Tuning a nanobody against an acidic, helical surface

A protein surface crowded with carboxylates is an awkward one to bind. Its charged and polar groups are comfortable in water, so a binder that covers them must supply replacement partners while finding what nonpolar surface it can. That is the problem posed by this site on a large polyvalent protein associated domain-containing protein from Bacillota, where helices and neighbouring loops display many aspartates and glutamates.

Target sequence: MTFEQVFKIFEDYMEQDKDLEVVKTKKGYLRIIWYDNLPYCEDGYLCQTPEELFDRLLEDCQSFHENRLTKGCRELTPEDTKKAEELCRPYLEKWKEAKRK

Starting nanobody (VHH) sequence: QVQLVESGGGVVQAGGSLRLSCAASGSIRGIATMAWYRQAPGNVRRLVAAIRSSRGRANYEDSVRGRFTISRDNAENTVSLQMNSLKPEDTAIYYCNVRKLGGLDDDDQDSWGQGTQVTVSS

Here is the predicted structure of the unmutated complex.
Amino acid sequence: MTFEQVFKIFEDYMEQDKDLEVVKTKKGYLRIIWYDNLPYCEDGYLCQTPEELFDRLLEDCQSFHENRLTKGCRELTPEDTKKAEELCRPYLEKWKEAKRK
Amino acid sequence: QVQLVESGGGVVQAGGSLRLSCAASGSIRGIATMAWYRQAPGNVRRLVAAIRSSRGRANYEDSVRGRFTISRDNAENTVSLQMNSLKPEDTAIYYCNVRKLGGLDDDDQDSWGQGTQVTVSS
């Protein structure tokens, strides 16, 4: 698997999540989640393999959908989390398909 | 693969507080959710609270909402459960849980701690 394949898998999600940024560095790809409209972000996570980046982006995608389902204000329920996971299942299927090739 | 070390259990009077802690080590790549479950005598193990590393969103079972707070330190791979206003009904063995991403891997996705006893006396 390559980093380019991971970016292709998550292309639609990465376009939608305006708080997500993935920055190429000398050490790999640094994944950042910005706090909404603030000059601060979560601690960055350096991904040094495509597998690490896939895992982080999948988690970020699920969290992104949790925020959309709750409109960023309603309390999160286990049902919301299950729905977010299901919405992200196509990315898992694309990843599995790409590994077979 | 993931090794979980729990601490903080004990005996406390109703209305008291305890703080549970759990540190994850070993094969920590792909951890999506850290959680606390509990099992009372004669009952099945049930989710108490879970929290993601991404955006720190937490969810709680109804009976603990407002009394318990789950928190997570991604740099130390630790999860904590602050338990306030404890009731006798909270008496249980509390288990730390780590779940990896997805159901598409053929690996076992759950790792469990050994459990720590919490006893709330009236």

Every structure and outcome described here comes from computational prediction, not from measurement. Residues are numbered sequentially along each chain, without an antibody numbering scheme. Each variant makes one mutation in the template, meaning the best design so far, and is compared with it.

We begin with R55K in CDR2. The binder's Arg55 forms a salt bridge with the target's Asp17, packs against Ile33, Ser63 and Phe64, and hydrogen bonds to the backbone of Asp60, while its own backbone bonds to Glu42. The mutation is predicted to be deleterious, and the variant cannot be placed on the target with confidence. Lysine keeps the charge, so the loss probably reflects arginine's flat guanidinium group, which can donate hydrogen bonds in several directions while lying against nonpolar neighbours.

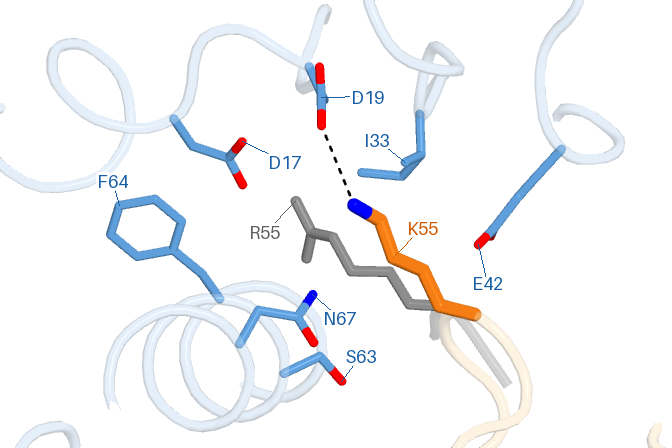
R55K near target residues Asp17, Ile33, Glu42 and Phe64, with the old side chain in gray, the new one in orange and the target's residues in blue. In every panel, a dashed line is a polar contact in that particular model; the discussion ignores those that don't recur across predictions.

S54G removes the adjacent side chain. The binder's Ser54 sits against the target's Glu59 and Asp60, hydrogen bonds to Asp60, and uses its backbone to bond to Glu59 and Ser63. This variant comes out far behind in the prediction, with no reliable binding mode. Glycine has no hydroxyl to offer Asp60, and its flexibility may also unsettle the backbone bonds.

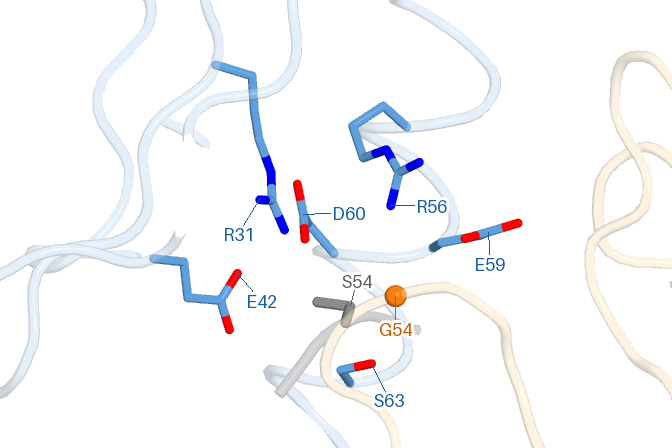
S54G with the target's Glu59, Asp60 and Ser63.

R55H puts an imidazole where the binder's arginine spans the target's Asp17, Ile33 and Phe64. It is predicted to destabilize the complex severely, and the docking becomes uncertain. Histidine is shorter and mostly uncharged at neutral pH, so it probably cannot maintain the salt bridge.

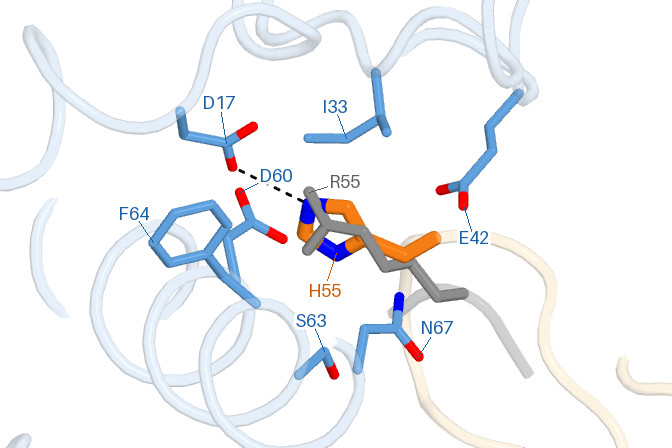
R55H with the target's Asp17, Ile33, Asp60 and Phe64.

R52S shortens another CDR2 arginine. Arg52 forms salt bridges with the target's Glu66 and Glu85, hydrogen bonds to Gln62, and lies along Gln62, Ser63 and Glu66. The change is predicted to be strongly deleterious, leaving no trustworthy pose. Serine presumably has neither the reach nor the charge to link these glutamates.

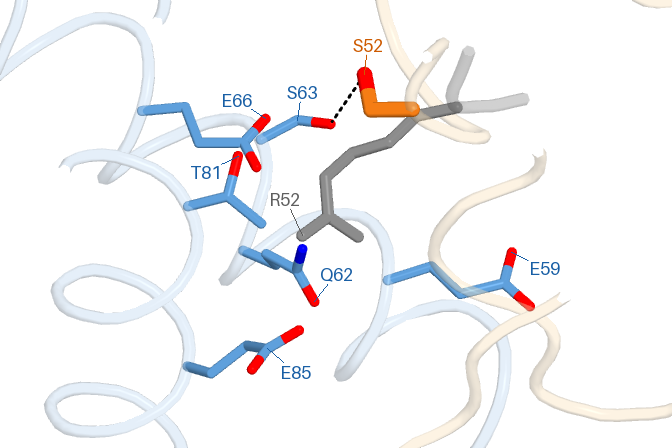
R52S with the target's Gln62, Ser63, Glu66 and Glu85.

R57F also lies in CDR2, where Arg57 hydrogen bonds to the target's Asn67, Thr70 and the backbone of Arg74, and rests against Leu76. The prediction puts this variant far behind, without a well-defined complex. A phenyl ring might suit the leucine, but it offers the polar groups no hydrogen bonds, which is the likely cost.

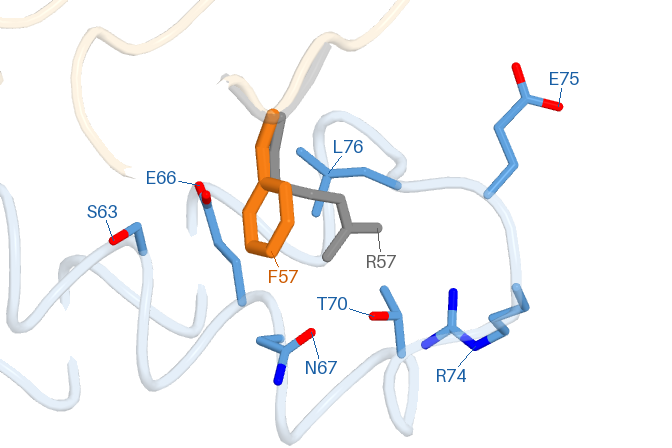
R57F with the target's Asn67, Thr70, Arg74 and Leu76.

R55W brings a large aromatic group to the binder position that pairs with the target's Asp17 and packs on Ile33 and Phe64. It is predicted to be highly deleterious, and no dependable pose emerges. Tryptophan is flat and can donate a hydrogen bond, but it is uncharged and bulky, so nonpolar contact appears to be no substitute for what arginine provides here.

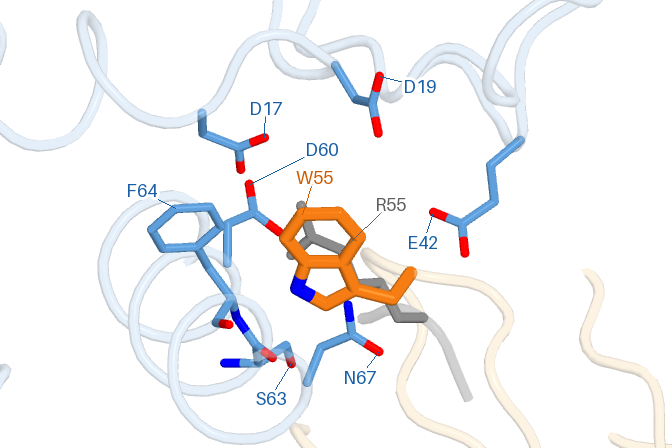
R55W with the target's Asp17, Glu42, Ser63 and Phe64.

L101M moves to CDR3, where Leu101 lies against Asp55, Leu58 and Glu59 on a target helix. The mutation is predicted to be neutral, and the template keeps its leucine. Methionine retains only the contact with Leu58, which suggests that touching this nonpolar residue is enough, or that the position contributes modestly either way.

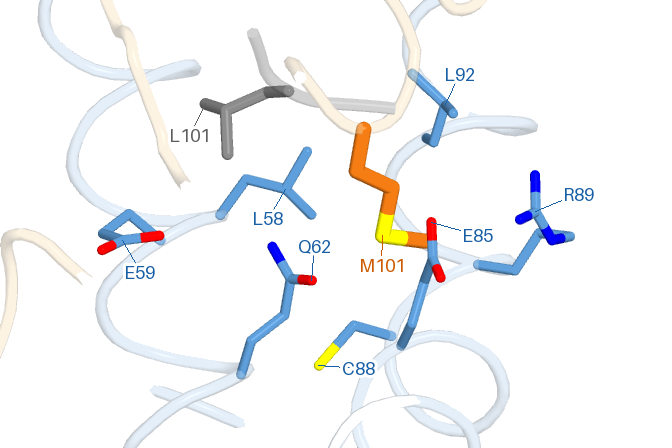
L101M with the target's Leu58, Glu59 and Gln62.

G103S adds a small side chain to CDR3, at a glycine that only grazes the target's Leu92. This is predicted to be beneficial, and the variant becomes the template. Ser103 makes no lasting contact with the target, although the binder's Arg57 now packs against Thr70. The contacts do not really explain the gain; one possibility is that serine restricts the loop's flexibility.

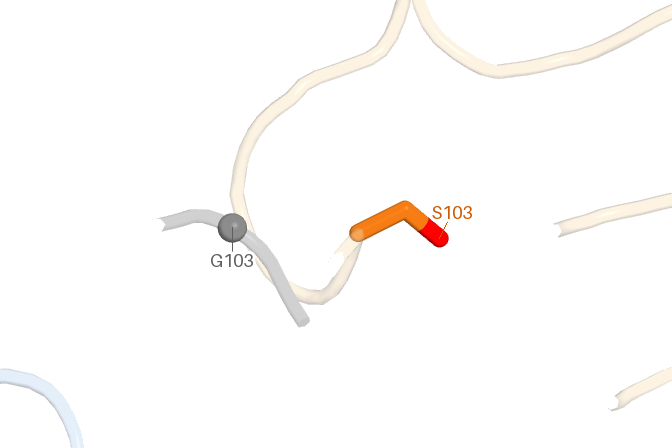
G103S, with the old binder laid onto the new pose and no target residue close enough to be drawn.

R57N is made on this new template, in which Arg57 bonds to the target's Asn67, Thr70 and Arg74 backbone and packs on Thr70 and Leu76. The variant comes out ahead in the prediction, so Asn57 is carried forward along with Ser103. The shorter side chain keeps a hydrogen bond to Asn67 and trades the other contacts for bonds to Glu66 and the backbone of Ser63. Its compact amide can both donate and accept, and seems to match this stretch of helix well. Notably, the replaced arginine had no salt bridge to lose.

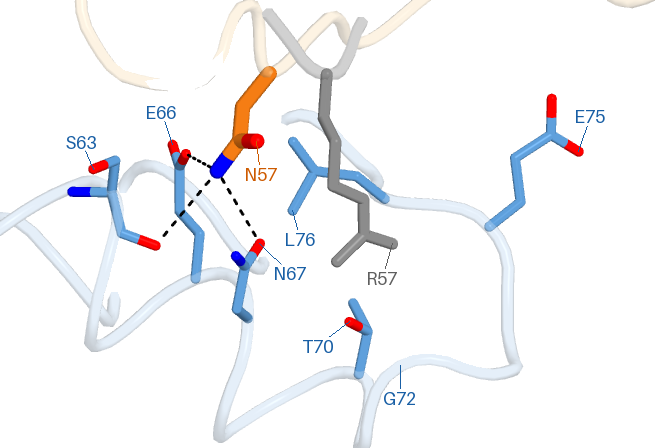
R57N with the target's Ser63, Glu66, Asn67, Thr70 and Leu76.

G56L fills out a CDR2 glycine that has no persistent contact with the target. The predicted effect is neutral, and the template is unchanged. Leucine finds no steady partner either, so the added nonpolar surface apparently has nothing to bury itself against.

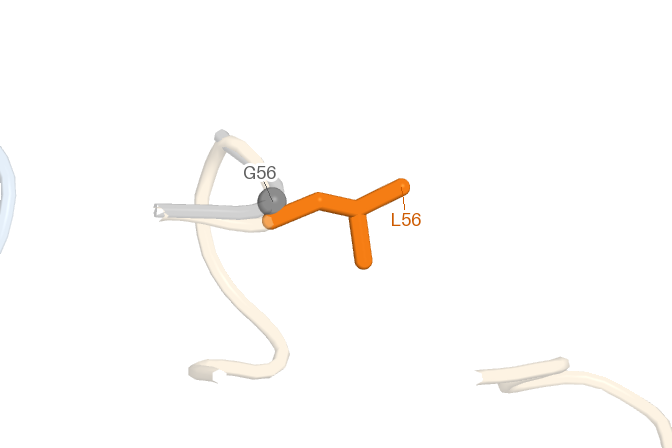
G56L, with no target residue near enough to be shown.

N59D turns a CDR2 amide into a carboxylate of nearly the same shape. Asn59 packs against the target's Leu76, Thr77 and Pro78 and hydrogen bonds to Thr81. The mutation is predicted to destabilize the complex. Aspartate keeps most of these contacts but loses Pro78, and the salt bridge from the binder's Arg99 to the target's Glu85 disappears. A negative charge is probably costly to bury so close to an acidic surface.

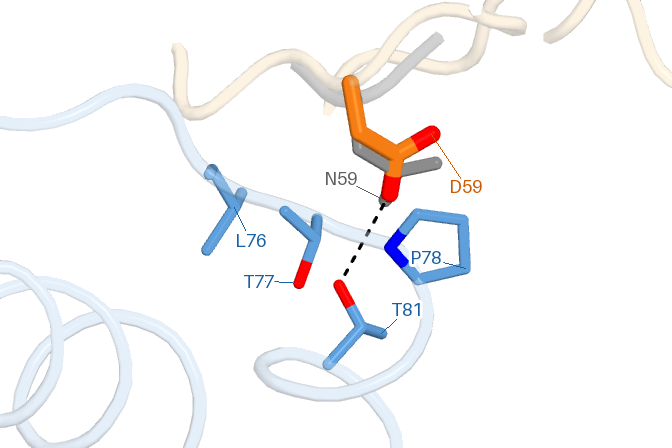
N59D with the target's Leu76, Thr77, Pro78 and Thr81.

N57E replaces the binder's asparagine that bonds to the target's Glu66, Asn67 and Ser63 backbone. In the prediction it falls far behind the template, and its position on the target is unresolved. Glutamate cannot donate these hydrogen bonds and would bring a like charge up to Glu66, either of which could account for the result.

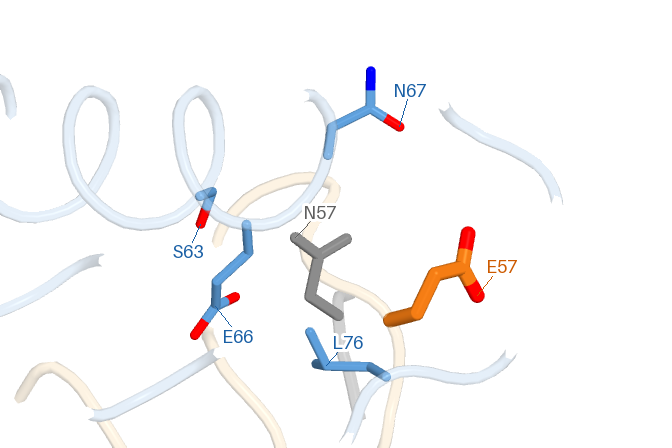
N57E with the target's Ser63, Glu66 and Asn67.

N57H places a polar ring among the same partners of Asn57: the target's Ser63, Glu66 and Asn67. It is predicted to be deleterious. Histidine still bonds to Glu66 and Asn67 and packs on Ser63 and Leu76, but the bond to the Ser63 backbone is gone, as is the salt bridge between the binder's Arg52 and Glu85. The ring may fit this hydrogen-bond network less precisely than the amide and disturb its neighbour.

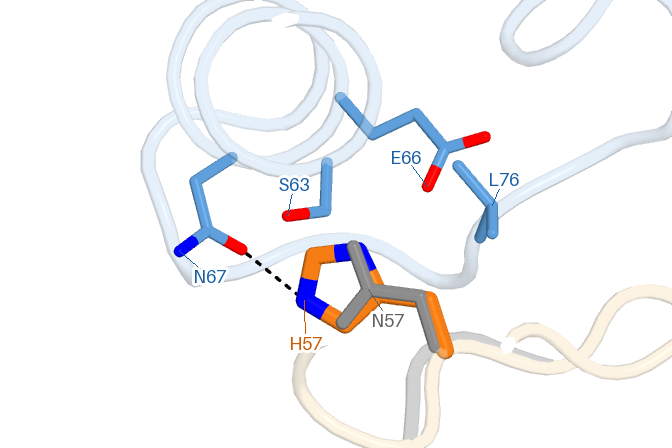
N57H with the target's Ser63, Glu66, Asn67 and Leu76.

R55E reverses the charge of the binder's Arg55, which in this template also hydrogen bonds to the target's Ser63 while keeping its contacts with Asp17, Ile33, Asp60 and Phe64. A large destabilization is predicted, and no convincing pose is found. Glutamate would probably be repelled by Asp17. This fits the other substitutions here, among which lysine, the one that keeps a full positive charge, does the least predicted harm.

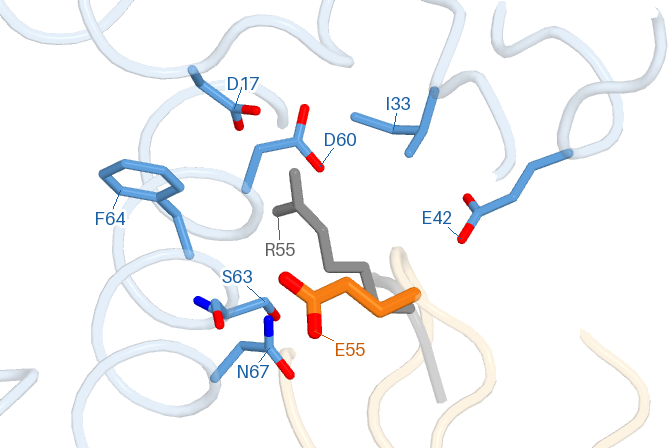
R55E with the target's Asp17, Glu42, Asp60 and Phe64.

K100L exchanges a charged CDR3 residue for a nonpolar one, at a position where lysine has no regular contact with the target. The mutation is predicted to stabilize the complex and joins the template. Leu100 has no steady target partner either, but the binder's Leu104 gains packing against Arg89 and Leu92. The benefit therefore seems indirect, perhaps a reseating of the loop, and it comes even though the binder's Asp105 now lies close to the like-charged Glu85.

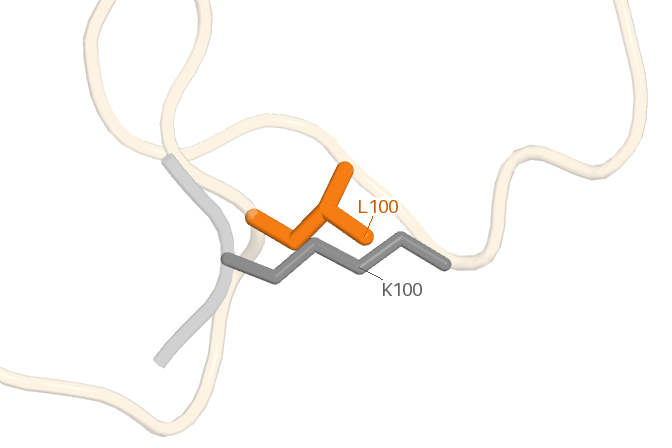
K100L, with no target residue within drawing distance.

L104E introduces a charge into CDR3 where Leu104 now nestles among the target's Leu58, Gln62, Glu85, Arg89 and Leu92. This variant comes out behind in the prediction. Glutamate merely brushes Leu92, and the binder's Asp106 loses its salt bridge to Arg89, although Asp105 is no longer near Glu85. The patch seems to need a nonpolar side chain to hold the loop down, despite the nearby arginine.

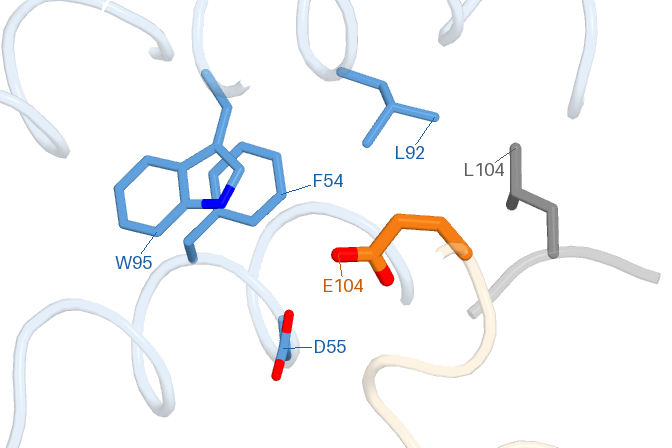
L104E, with the old binder laid onto the new pose and the target's Phe54, Asp55, Leu92 and Trp95 drawn.

The best design overall carries G103S, R57N and K100L. It comes out far ahead of the starting nanobody in the prediction, and its interface is modelled with confidence.

Final sequence: QVQLVESGGGVVQAGGSLRLSCAASGSIRGIATMAWYRQAPGNVRRLVAAIRSSRGNANYEDSVRGRFTISRDNAENTVSLQMNSLKPEDTAIYYCNVRLLGSLDDDDQDSWGQGTQVTVSS

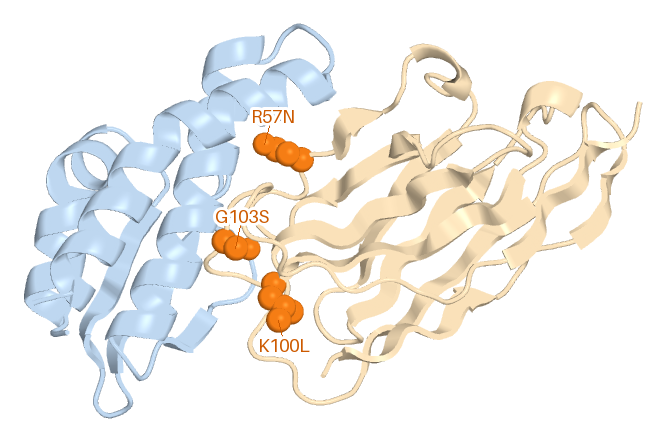
The whole final complex, with the target in pale blue, the binder in pale orange and the side chains that differ from the start as orange spheres.

For this target, the predictions favor a polar CDR2 core that answers the acidic surface with precisely placed hydrogen-bond donors. Binder position 55 calls for arginine, to pair with the target's Asp17 while lying on Ile33 and Phe64. Arg52 bridges Glu59, Glu66 and Glu85, and Ser54 supplies a small hydroxyl to Asp60 and Ser63. Neutral amides are preferred at position 57, facing Ser63, Glu66 and Asn67, and at position 59, facing Leu76 and Thr81. Further modelled salt bridges, from the binder's Arg29, Arg65 and Arg99 to the target's Glu52, Glu75 and Glu85, remain untested by mutation.

In CDR3, the predictions favor leucine at position 104 against the target's Leu58 and Leu92, and accept leucine or methionine at 101. They also favor Leu100 and Ser103, which shows that residues with no steady target contact are worth varying. The changes they disfavor are acidic side chains at binder positions 55, 57, 59 and 104, rings at 55 or 57, lysine as a stand-in for Arg55, and trimming away the side chains of Arg52 or Ser54.